The target is a DjlA N-terminal domain-containing protein from Alphaproteobacteria, named after the co-chaperone DjlA. Its binding site is almost entirely helical, and combines nonpolar side chains with polar and charged ones, many of them acidic.

Target sequence: MLNKLTSWVKTYNEIAETPDDDSEWAATVAGLLIEAAMADGTLGDAERMAIATALEHQLSMTPDVIDEMIEKARQDYDDRVEISGITRQIRNDTDAEERAIIMEMIWMVVLADGVLHDYEAQLMRRLAGLLYIDDVASAHAANSARARLGLEA

The starting design is a 94-residue minibinder: MRRAERYLVLLRMLLPIPIPHQPPRADPEEYFEAKVRSSASLFRARVRRLAERLPPEERERFRREAEEILREYVEVLRRRFEEFVRRMERERRQ

Structure prediction before any mutation:
């Protein structure tokens, strides 16, 4: 049952003024970033800012749309789609380079506060496996994310 | 959606806006320029890899559009960094 993923696309399309194929793709990626950031049921201020920055500026989503998507994710926490379902859909629709970029984006969200918690490390290993990304490639993605965030310089 | 367009969407999402948590020890402008240079290098490396996966007739347009994305990001990042520096200077004077 993919109703939660369809719900993410419907939510974005109802709020955004231009629902099209570009909108669906952006909404799917935004949904994955939000679900990954909320893996423990909370969303820290640094993770929220990282998601908002990516969505607002890079995808031209307004702050109101972003806040509404985050609030729906908080409200639906107990009914969340399993991460394996979301990653299967992404895996079926993407090539290896796209999955590598998606993995790097997830790393940027998770590392936004500069600290990698043990449960996040375990989640990231699971996500890498579900996206067909080996440990070396995932470590490279994490290092690239740290560089983009300025954490290693 | 075409592959090139998906790549451009994903490339946009790889350009976070890094604001330092503390004032840099070096000249703030030199710090900012180094971060832009590093981010641009990583971005362009990814653009090169993605372009090789596209049909040859799409590559030049894709590179051009990716460079436009990077240029826009650098302009926004510069404005946000300048605001950060001005805020630091006002707070220091108080």

All structures and binding outcomes here come from computation rather than measurement.

The binder initially engages the target through two helices. On helix 1, L10, M13 and L14 cover the target's I101, I102 and M105, while R3, R6 and Y7 meet its D95 and E98. On helix 2, R46, R49 and R53 form salt bridges with the target's E104, E97 and D95, respectively. Each mutant changes the binder and is compared with the baseline, the best design so far.

L42Y outperforms the starting design in silico by a wide margin. On helix 2, the leucine rests against the target's A147 and R148. Tyrosine keeps the R148 contact and also reaches the target's E104, with which it forms a hydrogen bond. A ring tipped with a hydroxyl plausibly suits these long, charged neighbours. The whole binder also shifts, bringing helix 1 against the target's W25, A26 and V29, so the gain may not be purely local. L42Y joins the baseline.

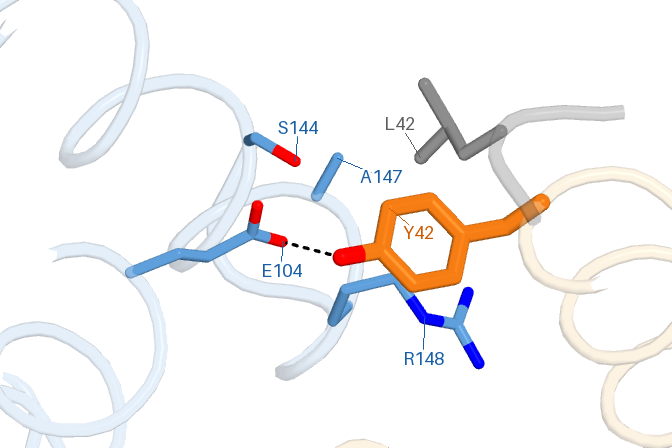
L42Y beside target E104, A147 and R148, with the old side chain in gray, the new one in orange and target residues in blue. The close-ups each come from a single predicted structure, whose polar contacts are dashed; the text goes by what most predictions agree on, which may be fewer bonds.

I17N is predicted to be very harmful. The isoleucine, on helix 1, touches the target's E56, whereas the mutant cannot be placed reliably on the target at all. Asparagine is similar in size but polar, which suggests that this position needs a nonpolar surface.

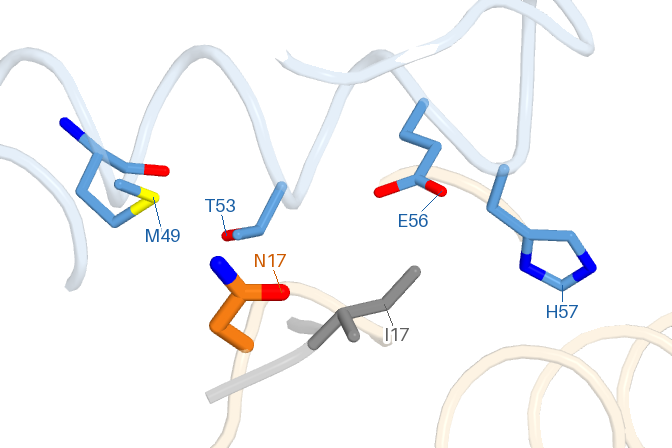
I17N superimposed on the baseline pose, near target M49, T53, E56 and H57.

With R12T, predicted affinity decreases sharply. The helix 1 arginine lies against the target's Q58 and shares a backbone hydrogen bond with H57; with threonine, no dependable complex emerges. A short, beta-branched side chain probably lacks the necessary reach, and it is also less favorable in a helix.

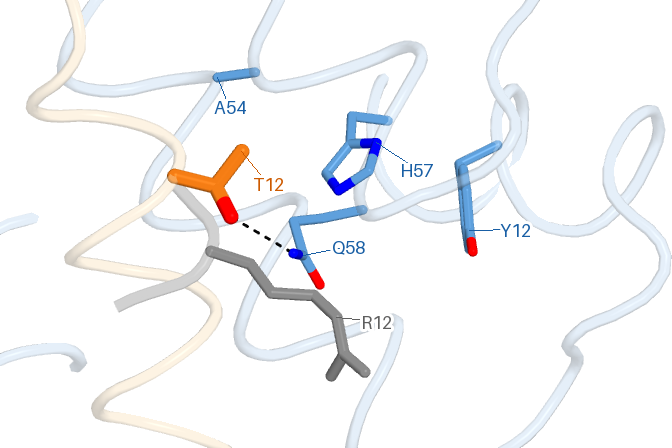
R12T with target A54, H57 and Q58.

R6Y badly underperforms the baseline in silico. From helix 1, R6 leans on the target's W25, forms a salt bridge with E98 and donates a hydrogen bond to the backbone of D93. The mutant's binding mode is uncertain. Tyrosine could in principle pack against tryptophan, but it has no positive charge for this acidic patch, a likely reason for the loss.

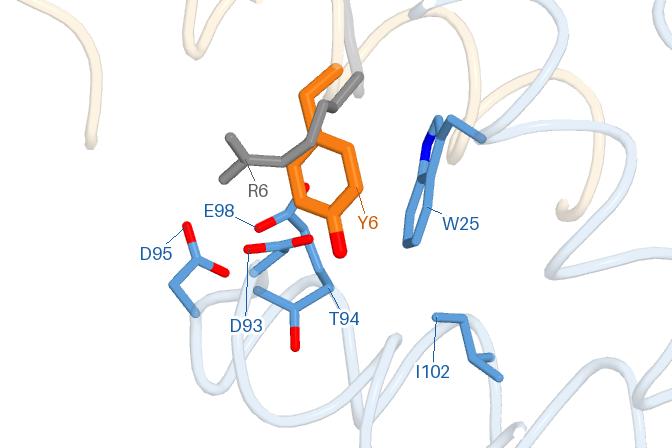
R6Y overlaid on the baseline pose, among target W25, D93, D95 and E98.

R49A brings a large decrease in predicted affinity. Alanine removes the group that links this helix 2 position to the target's E97 by a salt bridge, and the mutant finds no convincing placement. Since alanine is comfortable in helices, the missing charge pair is a likelier cause than a damaged helix.

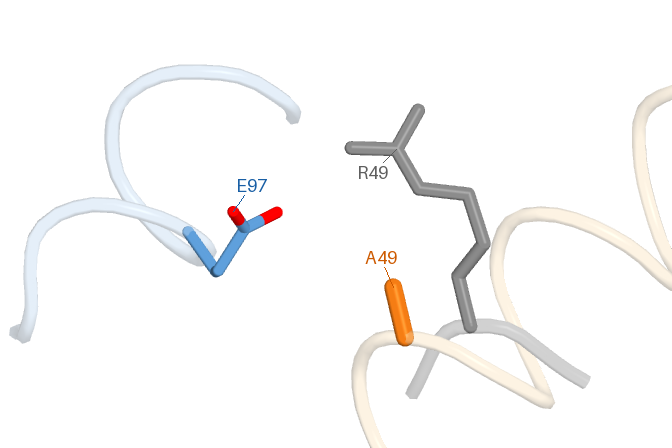
R49A opposite target E97.

V9A is predicted to do substantial harm. The valine on helix 1 nestles against the target's W25 and A26, and with alanine the arrangement of the two chains becomes unclear. Only two carbons are removed, but they apparently fill space that matters beside the tryptophan.

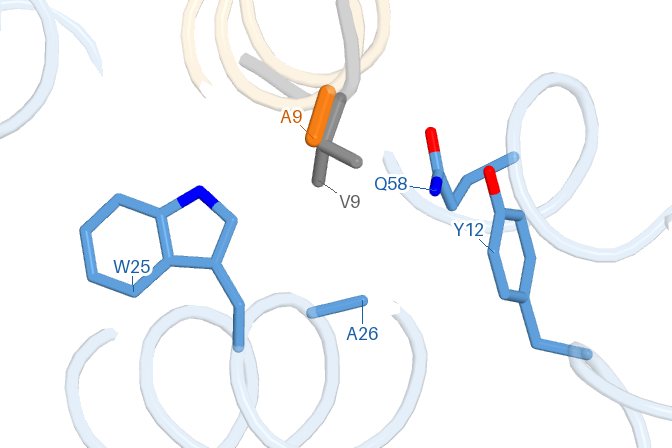
V9A placed on the baseline pose, next to target W25, A26 and Q58.

The R3H mutant falls far below the baseline in silico. R3, early in helix 1, only grazes the target's D95 in the baseline, yet histidine leaves the binder without a well-defined position. Losing positive charge near an acidic surface may contribute, but so faint a contact does not explain so large an effect.

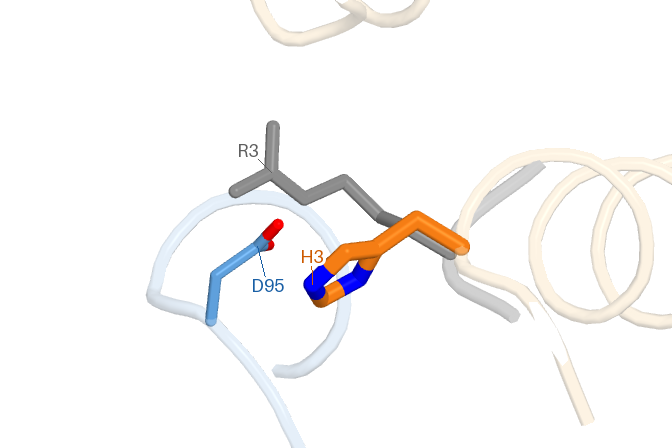
R3H superimposed on the baseline pose, near target D95.

Predicted affinity drops steeply with L14R. The helix 1 leucine makes a hydrophobic contact with the target's I101, and the arginine version yields no trustworthy complex. Burying a charge against nonpolar surface is costly, which may be why arginine fares poorly here even though the site is acidic overall.

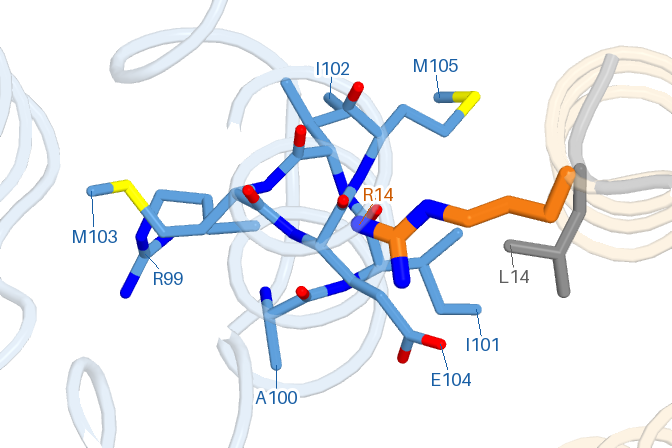
L14R overlaid on the baseline pose, along target I101, I102, E104 and M105.

I17L is predicted to be helpful. Where isoleucine touches the target's E56, leucine settles among its A50, A54, M105 and M108. The binder's L14 also gains contact with M105, although some contacts elsewhere are lost. The two side chains are isomers, so shape is the probable explanation: leucine branches farther from the backbone, suits a helix better and seems to fit this nonpolar patch. The baseline is now L42Y/I17L.

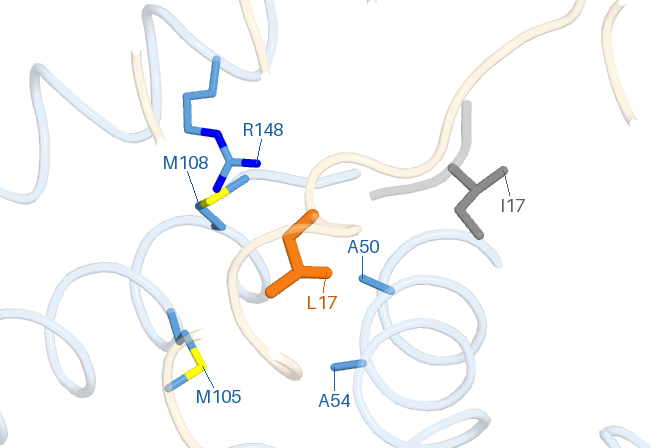
I17L among target A50, A54, M105 and M108, with the previous binder superimposed on the new pose.

R46H strongly underperforms in silico. Arginine on helix 2 lies across the target's I101 and forms a salt bridge with E104, while histidine manages only a hydrogen bond to E104. Farther away, the binder's M1 leaves the target's D21, and its R6 loses a backbone hydrogen bond to the target's W25. The penalty may therefore reflect how histidine alters the wider fit.

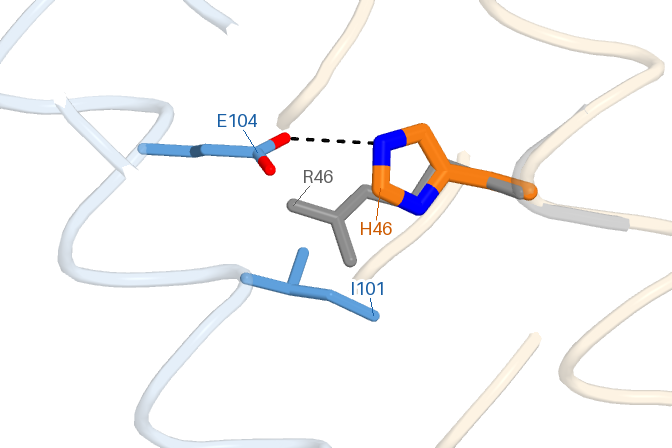
R46H with target I101 and E104, the baseline binder overlaid on the mutant's pose.

With P16Y, predicted affinity increases. Proline, near the end of helix 1, contacts the target's T53, and tyrosine extends that contact to H57. The aromatic ring offers more surface, and replacing proline restores a backbone NH to the helix; either could help. The binder's M13 and L14 also pick up the target's A30 and E104, respectively, while a few other contacts lapse. The baseline becomes L42Y/I17L/P16Y.

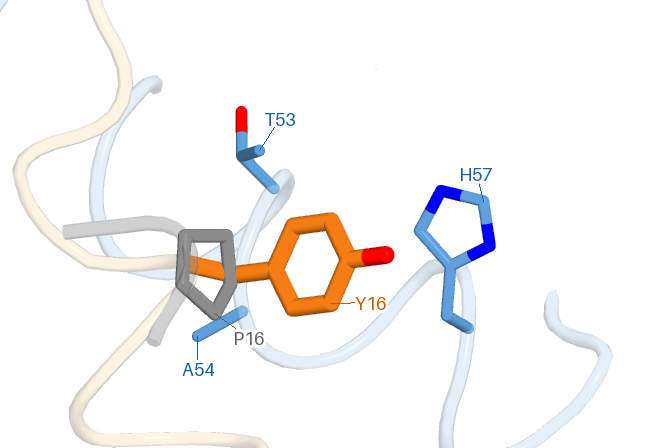
P16Y alongside target T53, A54 and H57.

R46N is predicted to be harmless, but brings no gain and is not kept. Asparagine gives up arginine's contacts with the target's I101 and E104 and makes no consistent ones of its own. The binder's R53 also loses its salt bridge to the target's D95. The R46 salt bridge thus appears dispensable, at least on this baseline, and the contacts do not explain why asparagine is tolerated when histidine, tested before P16Y, is not.

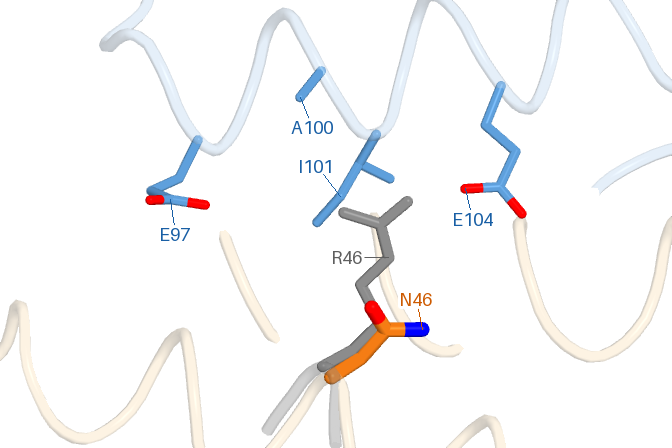
R46N facing target E97, A100, I101 and E104.

L14M leaves predicted affinity essentially unchanged. In this baseline, leucine touches the target's I101, E104, M105 and M108, and methionine retains I101 and M105. Taken with L14R, this suggests that hydrophobic character matters more here than exact shape. The baseline keeps leucine.

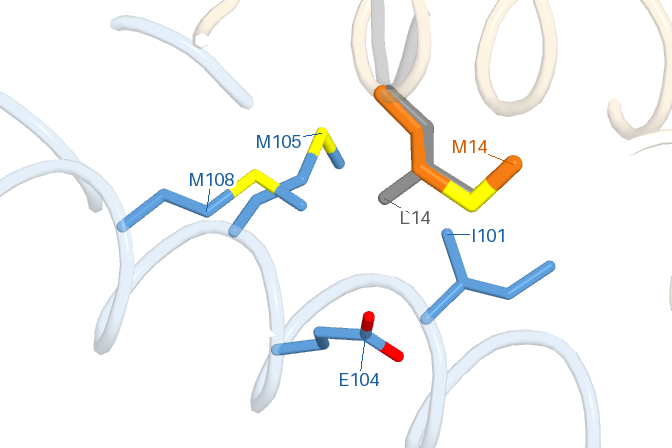
L14M with target I101, E104, M105 and M108.

R12Y is predicted to be severely harmful. The arginine now runs along the target's H57 and Q58 and hydrogen bonds to Q58, whereas the tyrosine mutant has no reliable docked position. Bulk alone seems insufficient, perhaps because a rigid ring cannot follow the path of arginine's flexible chain.

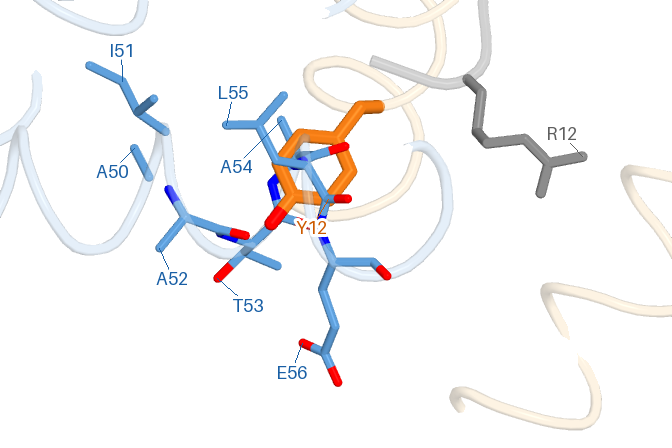
R12Y placed on the baseline pose, beside the target stretch from A50 to E56.

R12T, tested again with L17 and Y16 in place, underperforms heavily in silico. Arginine's packing against the target's H57 and Q58 gives way to an ill-defined complex. The improvements nearby do not compensate, supporting the inference that position 12 needs both reach and hydrogen bonding.

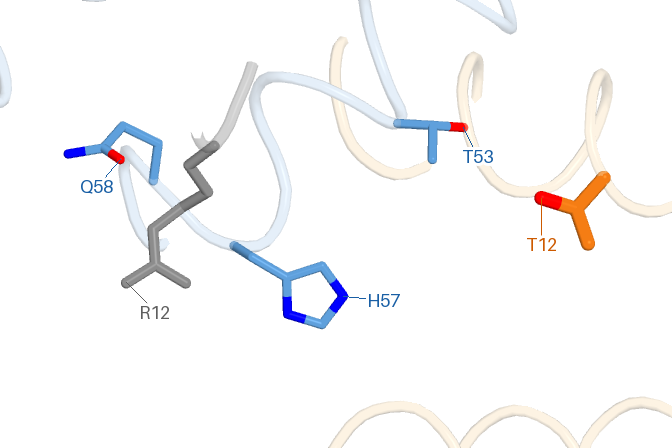
R12T superimposed on the baseline pose, near target T53, H57 and Q58.

The best design of the series is L42Y/I17L/P16Y, which far outperforms the start in silico and has a confidently predicted interface: MRRAERYLVLLRMLLYLPIPHQPPRADPEEYFEAKVRSSASYFRARVRRLAERLPPEERERFRREAEEILREYVEVLRRRFEEFVRRMERERRQ

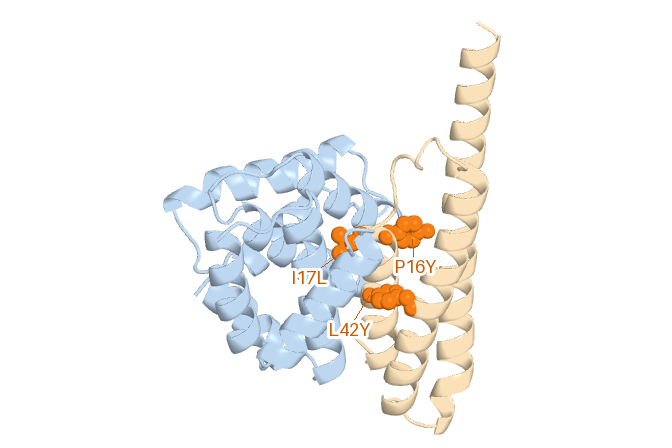
The final complex, with the target in pale blue, the binder in pale orange and the side chains of Y16, L17 and Y42 as orange spheres.

Against this target, the predictions favor a binder whose helix 1 presents a well-filled hydrophobic face. Valine at 9 meets the target's W25 and A26, leucine or methionine at 14 covers I101 and M105, and leucine at 17 occupies the patch around A50, A54 and M108. The binder's L10 and M13 complete this face, though neither is varied. Tyrosine is favored where the neighbours are more polar: at 16 beside the target's T53 and H57, and at 42 beside E104 and R148.

Around this core, the predictions favor arginine at binder positions 6, 12 and 49, facing the target's E98, Q58 and E97, respectively, and at 3 for less obvious reasons. Position 46 accepts arginine or asparagine. The changes to avoid are arginine at 14, asparagine at 17, a smaller side chain at 9, histidine at 3 or 46, and trading the arginines at 6, 12 or 49 for uncharged residues.